# Nanobody design against a carrier domain-containing protein

The target is a carrier domain-containing protein from Pseudomonadaceae, possibly a single domain of it.

Target sequence: MFNQVKALTESAVRQQDLLLGTPIDLSRGEDSRLYGVDGSIDSLTLVSIIVDVEEKLRSQLGVEVRLADTTDLPETATPFATLGTLIAYIMDRLSAAQASVQAV

Starting nanobody: QVQLQESGGGLVQAGGSLRLSCAASGYLIGIFIMAWYRQAPGKEREFVAAISSSGSTYYADSVKGRFTISRDNAKNTVYLQMNSLKPEDTAVYYCAAFRFSRVSIQLYWGQGTQVTVSS

Here is the predicted structure of the unmutated complex.
């Protein structure tokens, strides 16, 4: 599960290079900065990544999750700051969705 | 809560033009990034175009030079002008609205409008 999520997340990030003309630097692996003060991407790029990840989860893993709703997170949370924090956030949402899928 | 309603879809011959509209209610779009996505049968939803709150525009490579996104904040509406349409542009087109705060994202989707381009 983790390796699949990591791979599809990296693919979604890589796909945005083509749209915005600015390469996203993933050379630091999970420590690579994404969104925020120190990050290399803007809010449009972030949303495009999130939308693409949601679609990949549906199409490749058959799971529907809503990643673009972070209103339940504390003010100090930074789920989009790095590749690693983004992957961890996705894994958390998948765990919640798996519990719901078992009930259905 | 933002509600988005697309209109302007339909059947058009290749080389033709359509203009999609997305009317918003429940909130003013001036602080939102507005975007269009599309989904063809059997394919993943893909980005088409976006316009920031400041008016900067962004396009997928497959539509650059053919599609134009614009916004009218007074009418609370965003538009997608689609020219030189091709059969591969056939899809359901979705309007999206994004709002960011420091830690949260709010994302709203419309119901979608079908665009069919015949050869």
């Amino acid at each position: 599960m983790f390796n699949q999520v990591k791979a599809l997340t990296e693919s979604a990030v890589r796909q945005q290079d083509l749209l915005l003309g600015t390469p996203i630097d993933l050379s630091r692996g999970e420590d690579s900065r994404l969104y925020g003060v120190d990050g290399s991407i803007d809010s449009l790029t972030l949303v495009s990544i999130i939308v693409d990840v949601e679609e990949k989860l549906r199409s490749q893993l058959g799971v529907e999750v809503r990643l673009a709703d972070t209103t339940d997170l504390p003010e100090t949370a930074t789920p989009f700051a790095t590749l690693g924090t983004l992957i961890a956030y996705i894994m958390d949402r998948l765990s919640a969705a798996q519990a719901s899928v078992q009930a259905v | 809560q933002v509600q988005l309603q697309e209109s302007g879809g339909g059947l058009v011959q290749a080389g033709g033009s359509l203009r999609l509209s997305c009317a918003a209610s429940g909130y003013l779009i001036g602080i939102f990034i507005m975007a269009w996505y599309r989904q063809a049968p059997g394919k993943e939803r893909e980005f088409v175009a976006a316009i920031s709150s400041s008016g900067s525009t962004y396009y997928a490579d497959s539509v650059k030079g053919r599609f134009t996104i614009s916004r009218d904040n007074a009418k609370n509406t965003v538009y997608l002008q689609m020219n030189s349409l091709k059969p591969e542009d056939t899809a359901v087109y979705y309007c999206a609205a994004f709002r960011f705060s420091r830690v949260s994202i709010q994302l709203y989707w419309g119901q979608g409008t079908q665009v069919t381009v015949s050869s």

The target site combines a helical surface, including L19 and the stretch from S43 to D52, with loops bearing Y35, D42, A68, T70 and F80. Numbering runs sequentially along each chain and follows no antibody scheme.

Every structure and binding outcome here is computed rather than measured. Each candidate is made from, and compared with, the best design so far, called the incumbent.

## F98L/I105T

For predicted binding, F98L/I105T in CDR3 is harmful. Neither this candidate nor the starting nanobody docks reliably, so contacts cannot explain the difference.

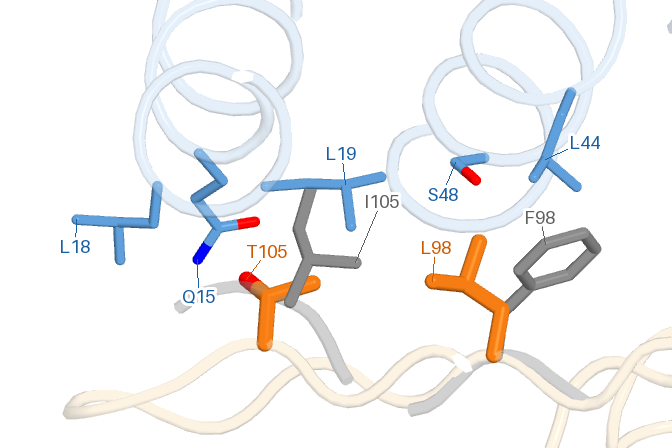
F98L/I105T near target L18, L19 and L44, with the old binder laid onto the new pose, old side chains gray, new ones orange and target residues blue. The close-ups each come from a single predicted structure, whose polar contacts are dashed; some don't hold up in repeat predictions, and the text doesn't count them.

## Y58W/V103K

The computed effect of Y58W/V103K, in CDR2 and CDR3 respectively, is about neutral. The binder's placement remains uncertain, and the starting design stays the incumbent.

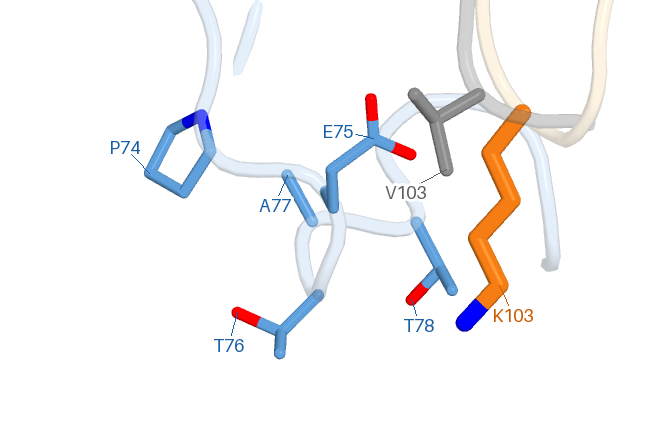
V103K beside target residues P74 to T78.

## F100L/L107G

F100L/L107G in CDR3 is strongly favorable in the prediction, and a defined pose appears. Binder L100 rests against target Y35, S43 and V47, while the G107 backbone hydrogen-bonds to target R66 and the backbone of A68. Glycine may let the chains approach closely, though either mutation could drive the gain. Both carry forward.

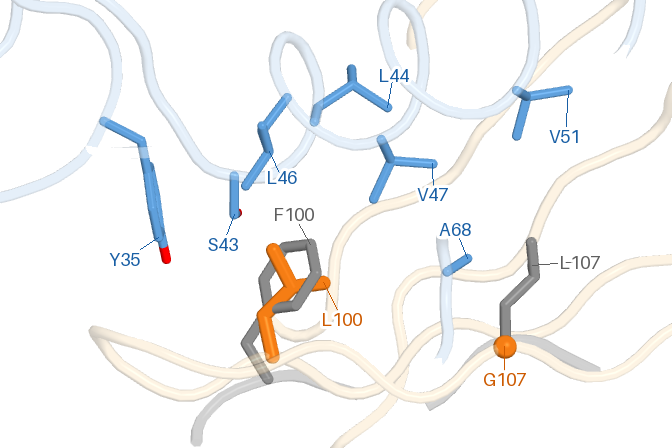
F100L/L107G with target Y35, S43, V47 and A68.

## R102I/I105S

With R102I/I105S, modelled engagement falls far below the incumbent's, and no reliable pose remains. In the incumbent, R102 only grazes target Y35 and V37, whereas I105 nestles against target A68 and F80. Placing a small polar serine on that hydrophobic patch is the likelier cause.

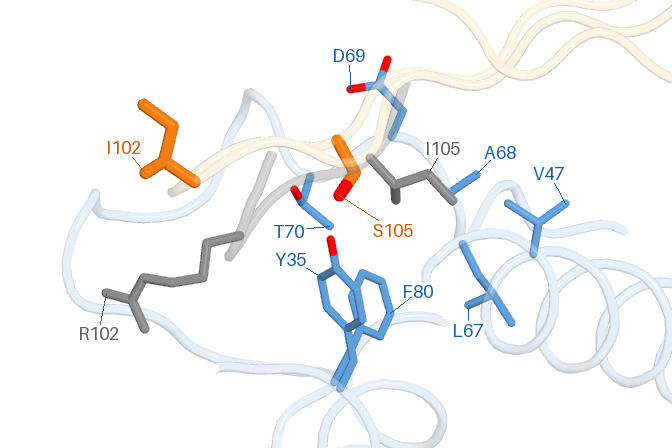
R102I/I105S with target Y35, A68, T70 and F80.

## F98V/L100D

Predicted engagement wanes sharply with F98V/L100D, and docking becomes uncertain. The incumbent's F98 covers target V47, V51 and A68, and its L100 also meets V47. Valine has less reach and aspartate is costly to bury, so both may undermine this nonpolar contact.

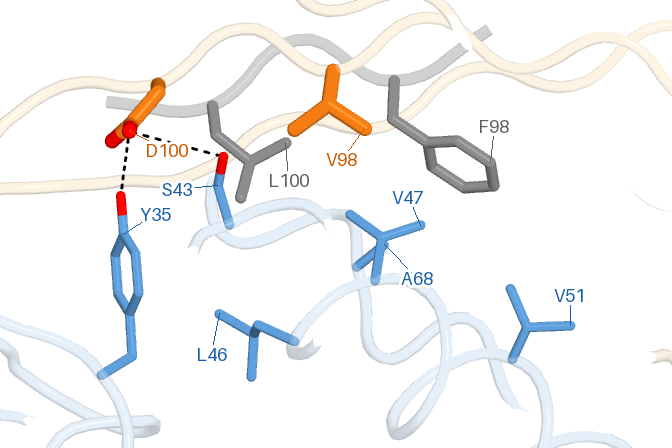
F98V/L100D with target Y35, V47, V51 and A68.

## L100I/I105G

For computed binding, L100I/I105G is detrimental. Binder I100 packs against target Y35, L46, V47 and F80. G105 keeps the backbone bonds to target T70 but has no side chain to offer A68 and F80. Binder G107 also loses its hydrogen bonds as Q106 takes over the one to target A68, suggesting a shifted loop.

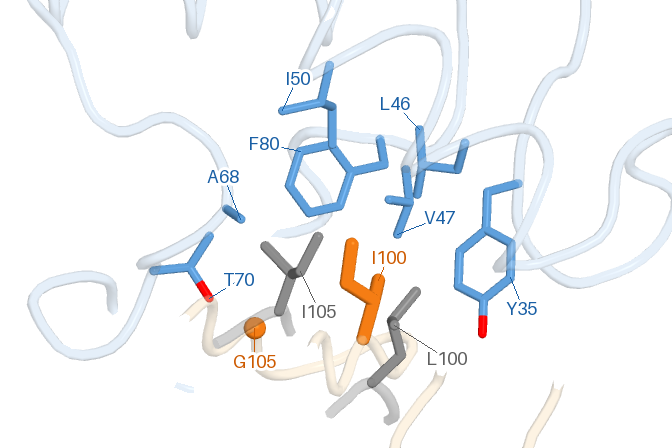
L100I/I105G with target Y35, L46, T70 and F80.

## R102L/I105L

The predicted effect of R102L/I105L is essentially null. Binder L102 touches target G36, and L105 adds target I50 and a backbone bond with D69 to isoleucine's contacts. Extra contacts need not make a better design, and the incumbent stays.

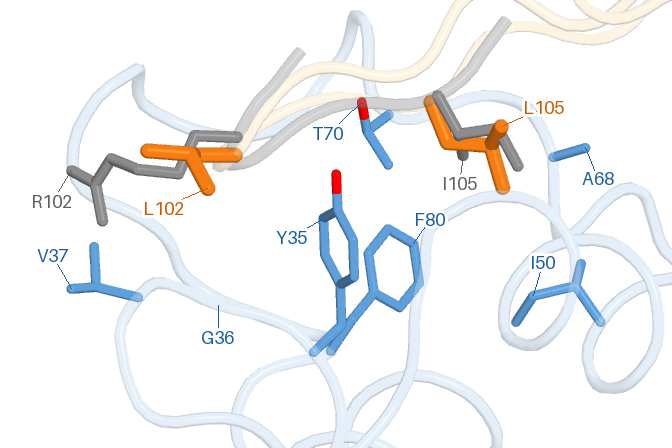
R102L/I105L with target G36, I50, A68 and F80.

## S101R/G107A

S101R/G107A is unfavorable in the model. Binder S101's backbone bond to target Y35 disappears, and arginine finds no steady partner. A107 merely brushes target A68, losing glycine's bonds to it and to R66. Even a methyl group may hinder this close approach, although its effect is not isolated.

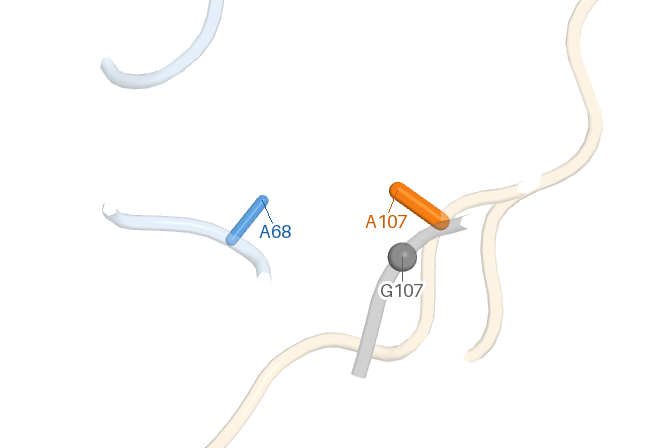
G107A beside target A68.

## Y58R/I105V

With Y58R/I105V, predicted engagement improves on the incumbent. Binder Y58 simply leans on target L44. Arginine keeps that contact, reaches target L19, forms a salt bridge with D42 and hydrogen-bonds to T45. Binder V105 has the same partners as isoleucine, so the new polar contacts are the more plausible source of the gain. Both mutations carry forward.

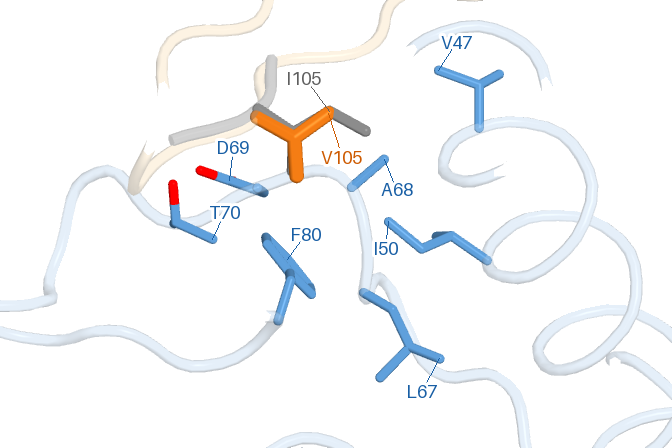
I105V with target A68, T70 and F80.

## I33W/L100F

Modelled engagement drops steeply with I33W/L100F. In CDR1, W33 retains isoleucine's packing against target S43 and L44 and adds a hydrogen bond to S43. However, binder F100 lacks leucine's contact with target L46, binder S52 leaves target L44, and binder R45 loses its bond to target E55. The larger rings may disturb how the nanobody sits.

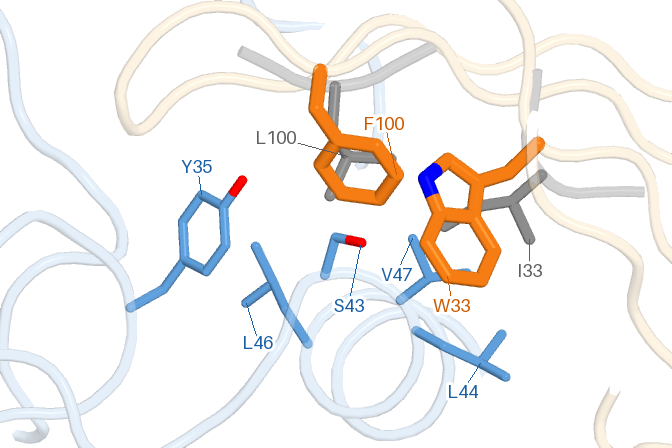
I33W/L100F with target Y35, S43, L44 and L46.

## I33W/R58E

For predicted binding, I33W/R58E is very harmful, leaving no dependable pose. Glutamate replaces the binder arginine that pairs with target D42, so charge repulsion is plausible. I33W also occurs in the preceding candidate, however, and may share the blame.

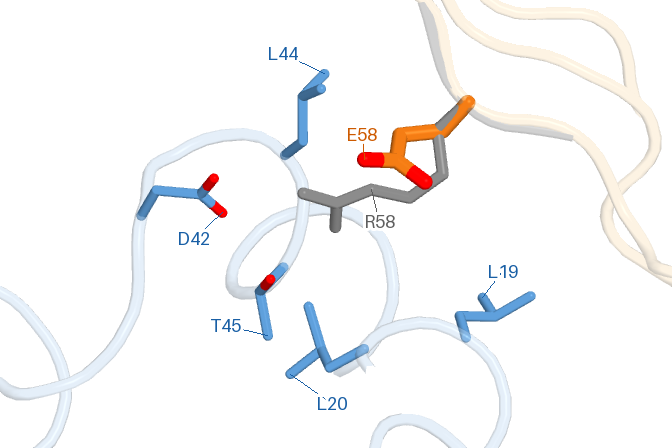
R58E near target D42, L44 and T45, with the variant laid onto the earlier design's pose.

## S104N/V105M

The computed effect of S104N/V105M is favorable. Binder S104 hardly reaches target T70, whereas asparagine hydrogen-bonds to it. M105 preserves valine's contacts and extends to target L46, V47 and I50, though binder L100 gives up V47. Long, flexible methionine plausibly suits this hydrophobic space between helix and loop. The candidate becomes the incumbent.

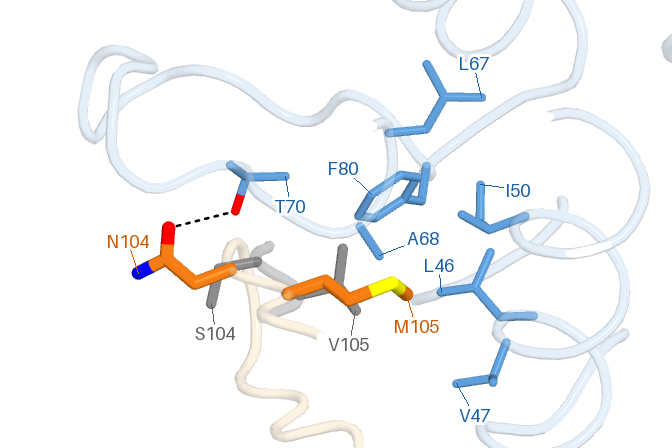
S104N/V105M with target L46, V47, I50, T70 and F80.

## A50K/S52R

A50K/S52R in CDR2 is strongly unfavorable in the prediction. Both small binder residues originally lie by target L44. Lysine adds hydrogen bonds to target S48 and the L44 backbone, and arginine bonds to target D42 and S43. These contacts do not explain the loss, though confining two long, charged side chains may be costly.

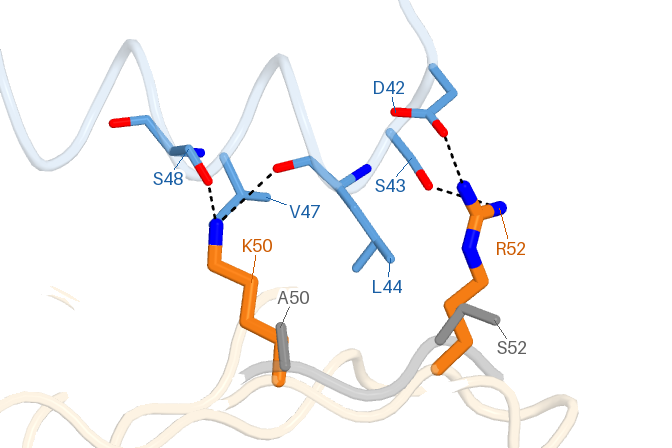
A50K/S52R with target D42, S43, L44 and S48.

## F98V/M105F

With F98V/M105F, expected engagement is greatly reduced. Binder V98 keeps target V47 but loses V51 and A68. F105 retains methionine's partners, while neighboring N104 loses its bond to target T70. Both candidates containing F98V fare much worse, suggesting that the ring at 98 matters, although neither tests it alone.

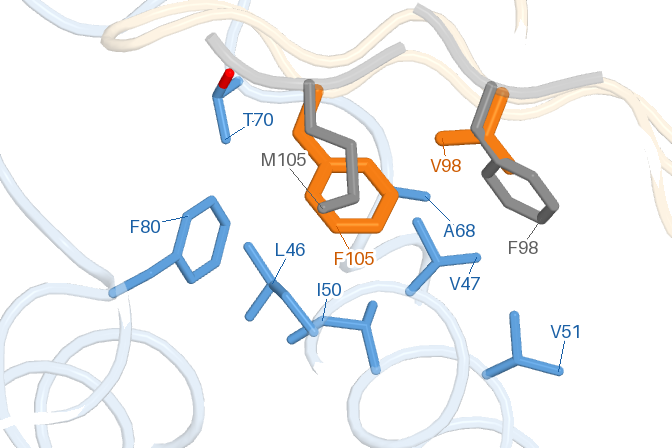
F98V/M105F with target V47, V51, A68 and T70.

## S52Y/M105I

Predicted engagement weakens markedly with S52Y/M105I. Binder Y52 gains a hydrogen bond to target D42, but I105 lacks methionine's contacts with target L46, V47 and I50, and binder F98 loses target A68. Poorer hydrophobic packing and added bulk at 52 may both contribute.

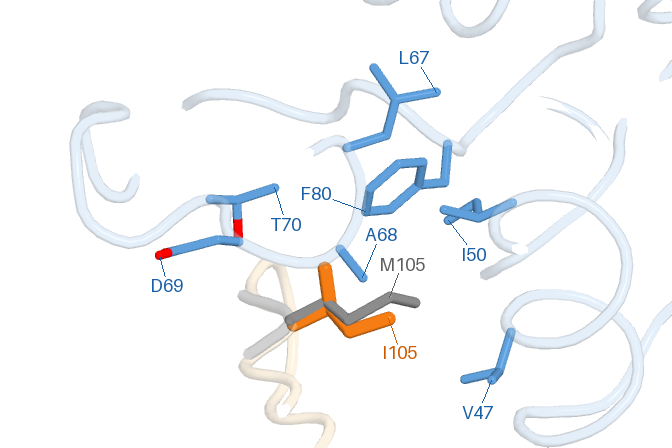
M105I with target V47, I50, A68 and F80.

## S52D/R58M

For modelled binding, S52D/R58M is harmful. Both binder positions still touch target L44, but methionine cannot reproduce arginine's salt bridge to target D42 or hydrogen bond to T45. The new aspartate may also sit poorly near that acidic residue.

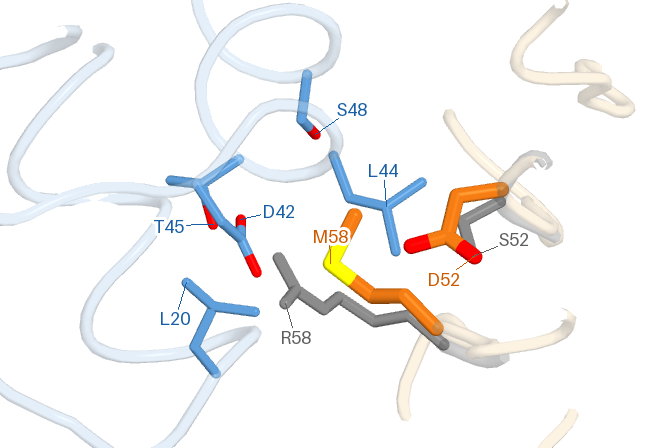
S52D/R58M with target D42, L44 and T45.

## R58H/L100N

The predicted effect of R58H/L100N is highly unfavorable. Binder H58 keeps target L44 but loses the bonds to D42 and T45. N100 hydrogen-bonds to target Y35 and S43 while giving up leucine's packing against Y35. The new bonds apparently fail to repay those losses.

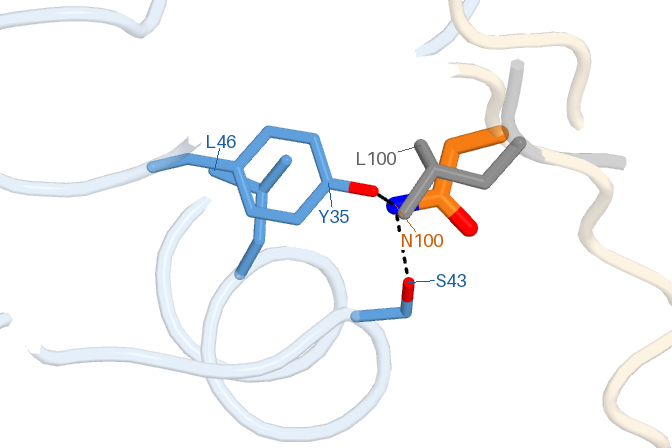
L100N with target Y35, S43 and L46.

## The resulting design and what the target wants

The best design overall is the S104N/V105M candidate, which differs from the start by Y58R/F100L/S104N/I105M/L107G. It ranks far above the start, and its interface is predicted with moderate confidence.

Final sequence: QVQLQESGGGLVQAGGSLRLSCAASGYLIGIFIMAWYRQAPGKEREFVAAISSSGSTRYADSVKGRFTISRDNAKNTVYLQMNSLKPEDTAVYYCAAFRLSRVNMQGYWGQGTQVTVSS

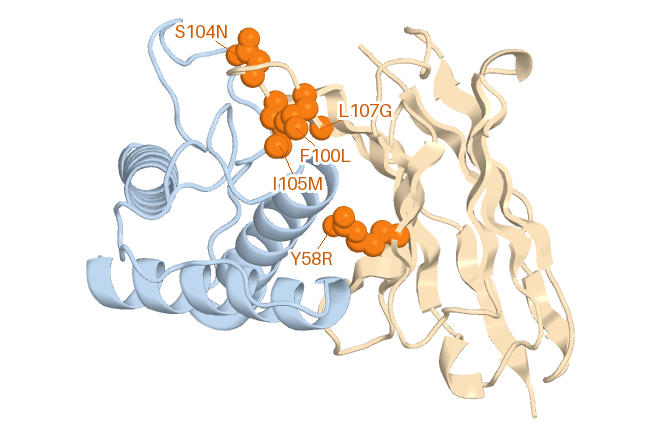
The whole final complex, with the target pale blue, the binder pale orange and side chains that differ from the start as orange spheres.

The predictions favor a hydrophobic CDR3 core: an aromatic F98 over target V47, V51 and A68, a medium-sized L100 against target Y35, and a flexible M105 reaching target L46, I50 and F80. Alongside it, the binder backbone at 105 and G107 pairs with target T70 and A68, and N104 adds a hydrogen bond.

Around target L44, they favor modest side chains at binder positions 33, 50 and 52, with arginine at 58 to engage target D42 and T45. Binder framework residues Y37 and W109 also cover target V51, though neither is varied.

Because the mutations come in pairs, each single-position preference is an inference. With that caution, the predictions favor avoiding bulk at binder positions 33, 50, 52 and 107, a smaller residue at 98, polar residues at 100 or 105, glycine at 105, and loss of the positive charge at 58.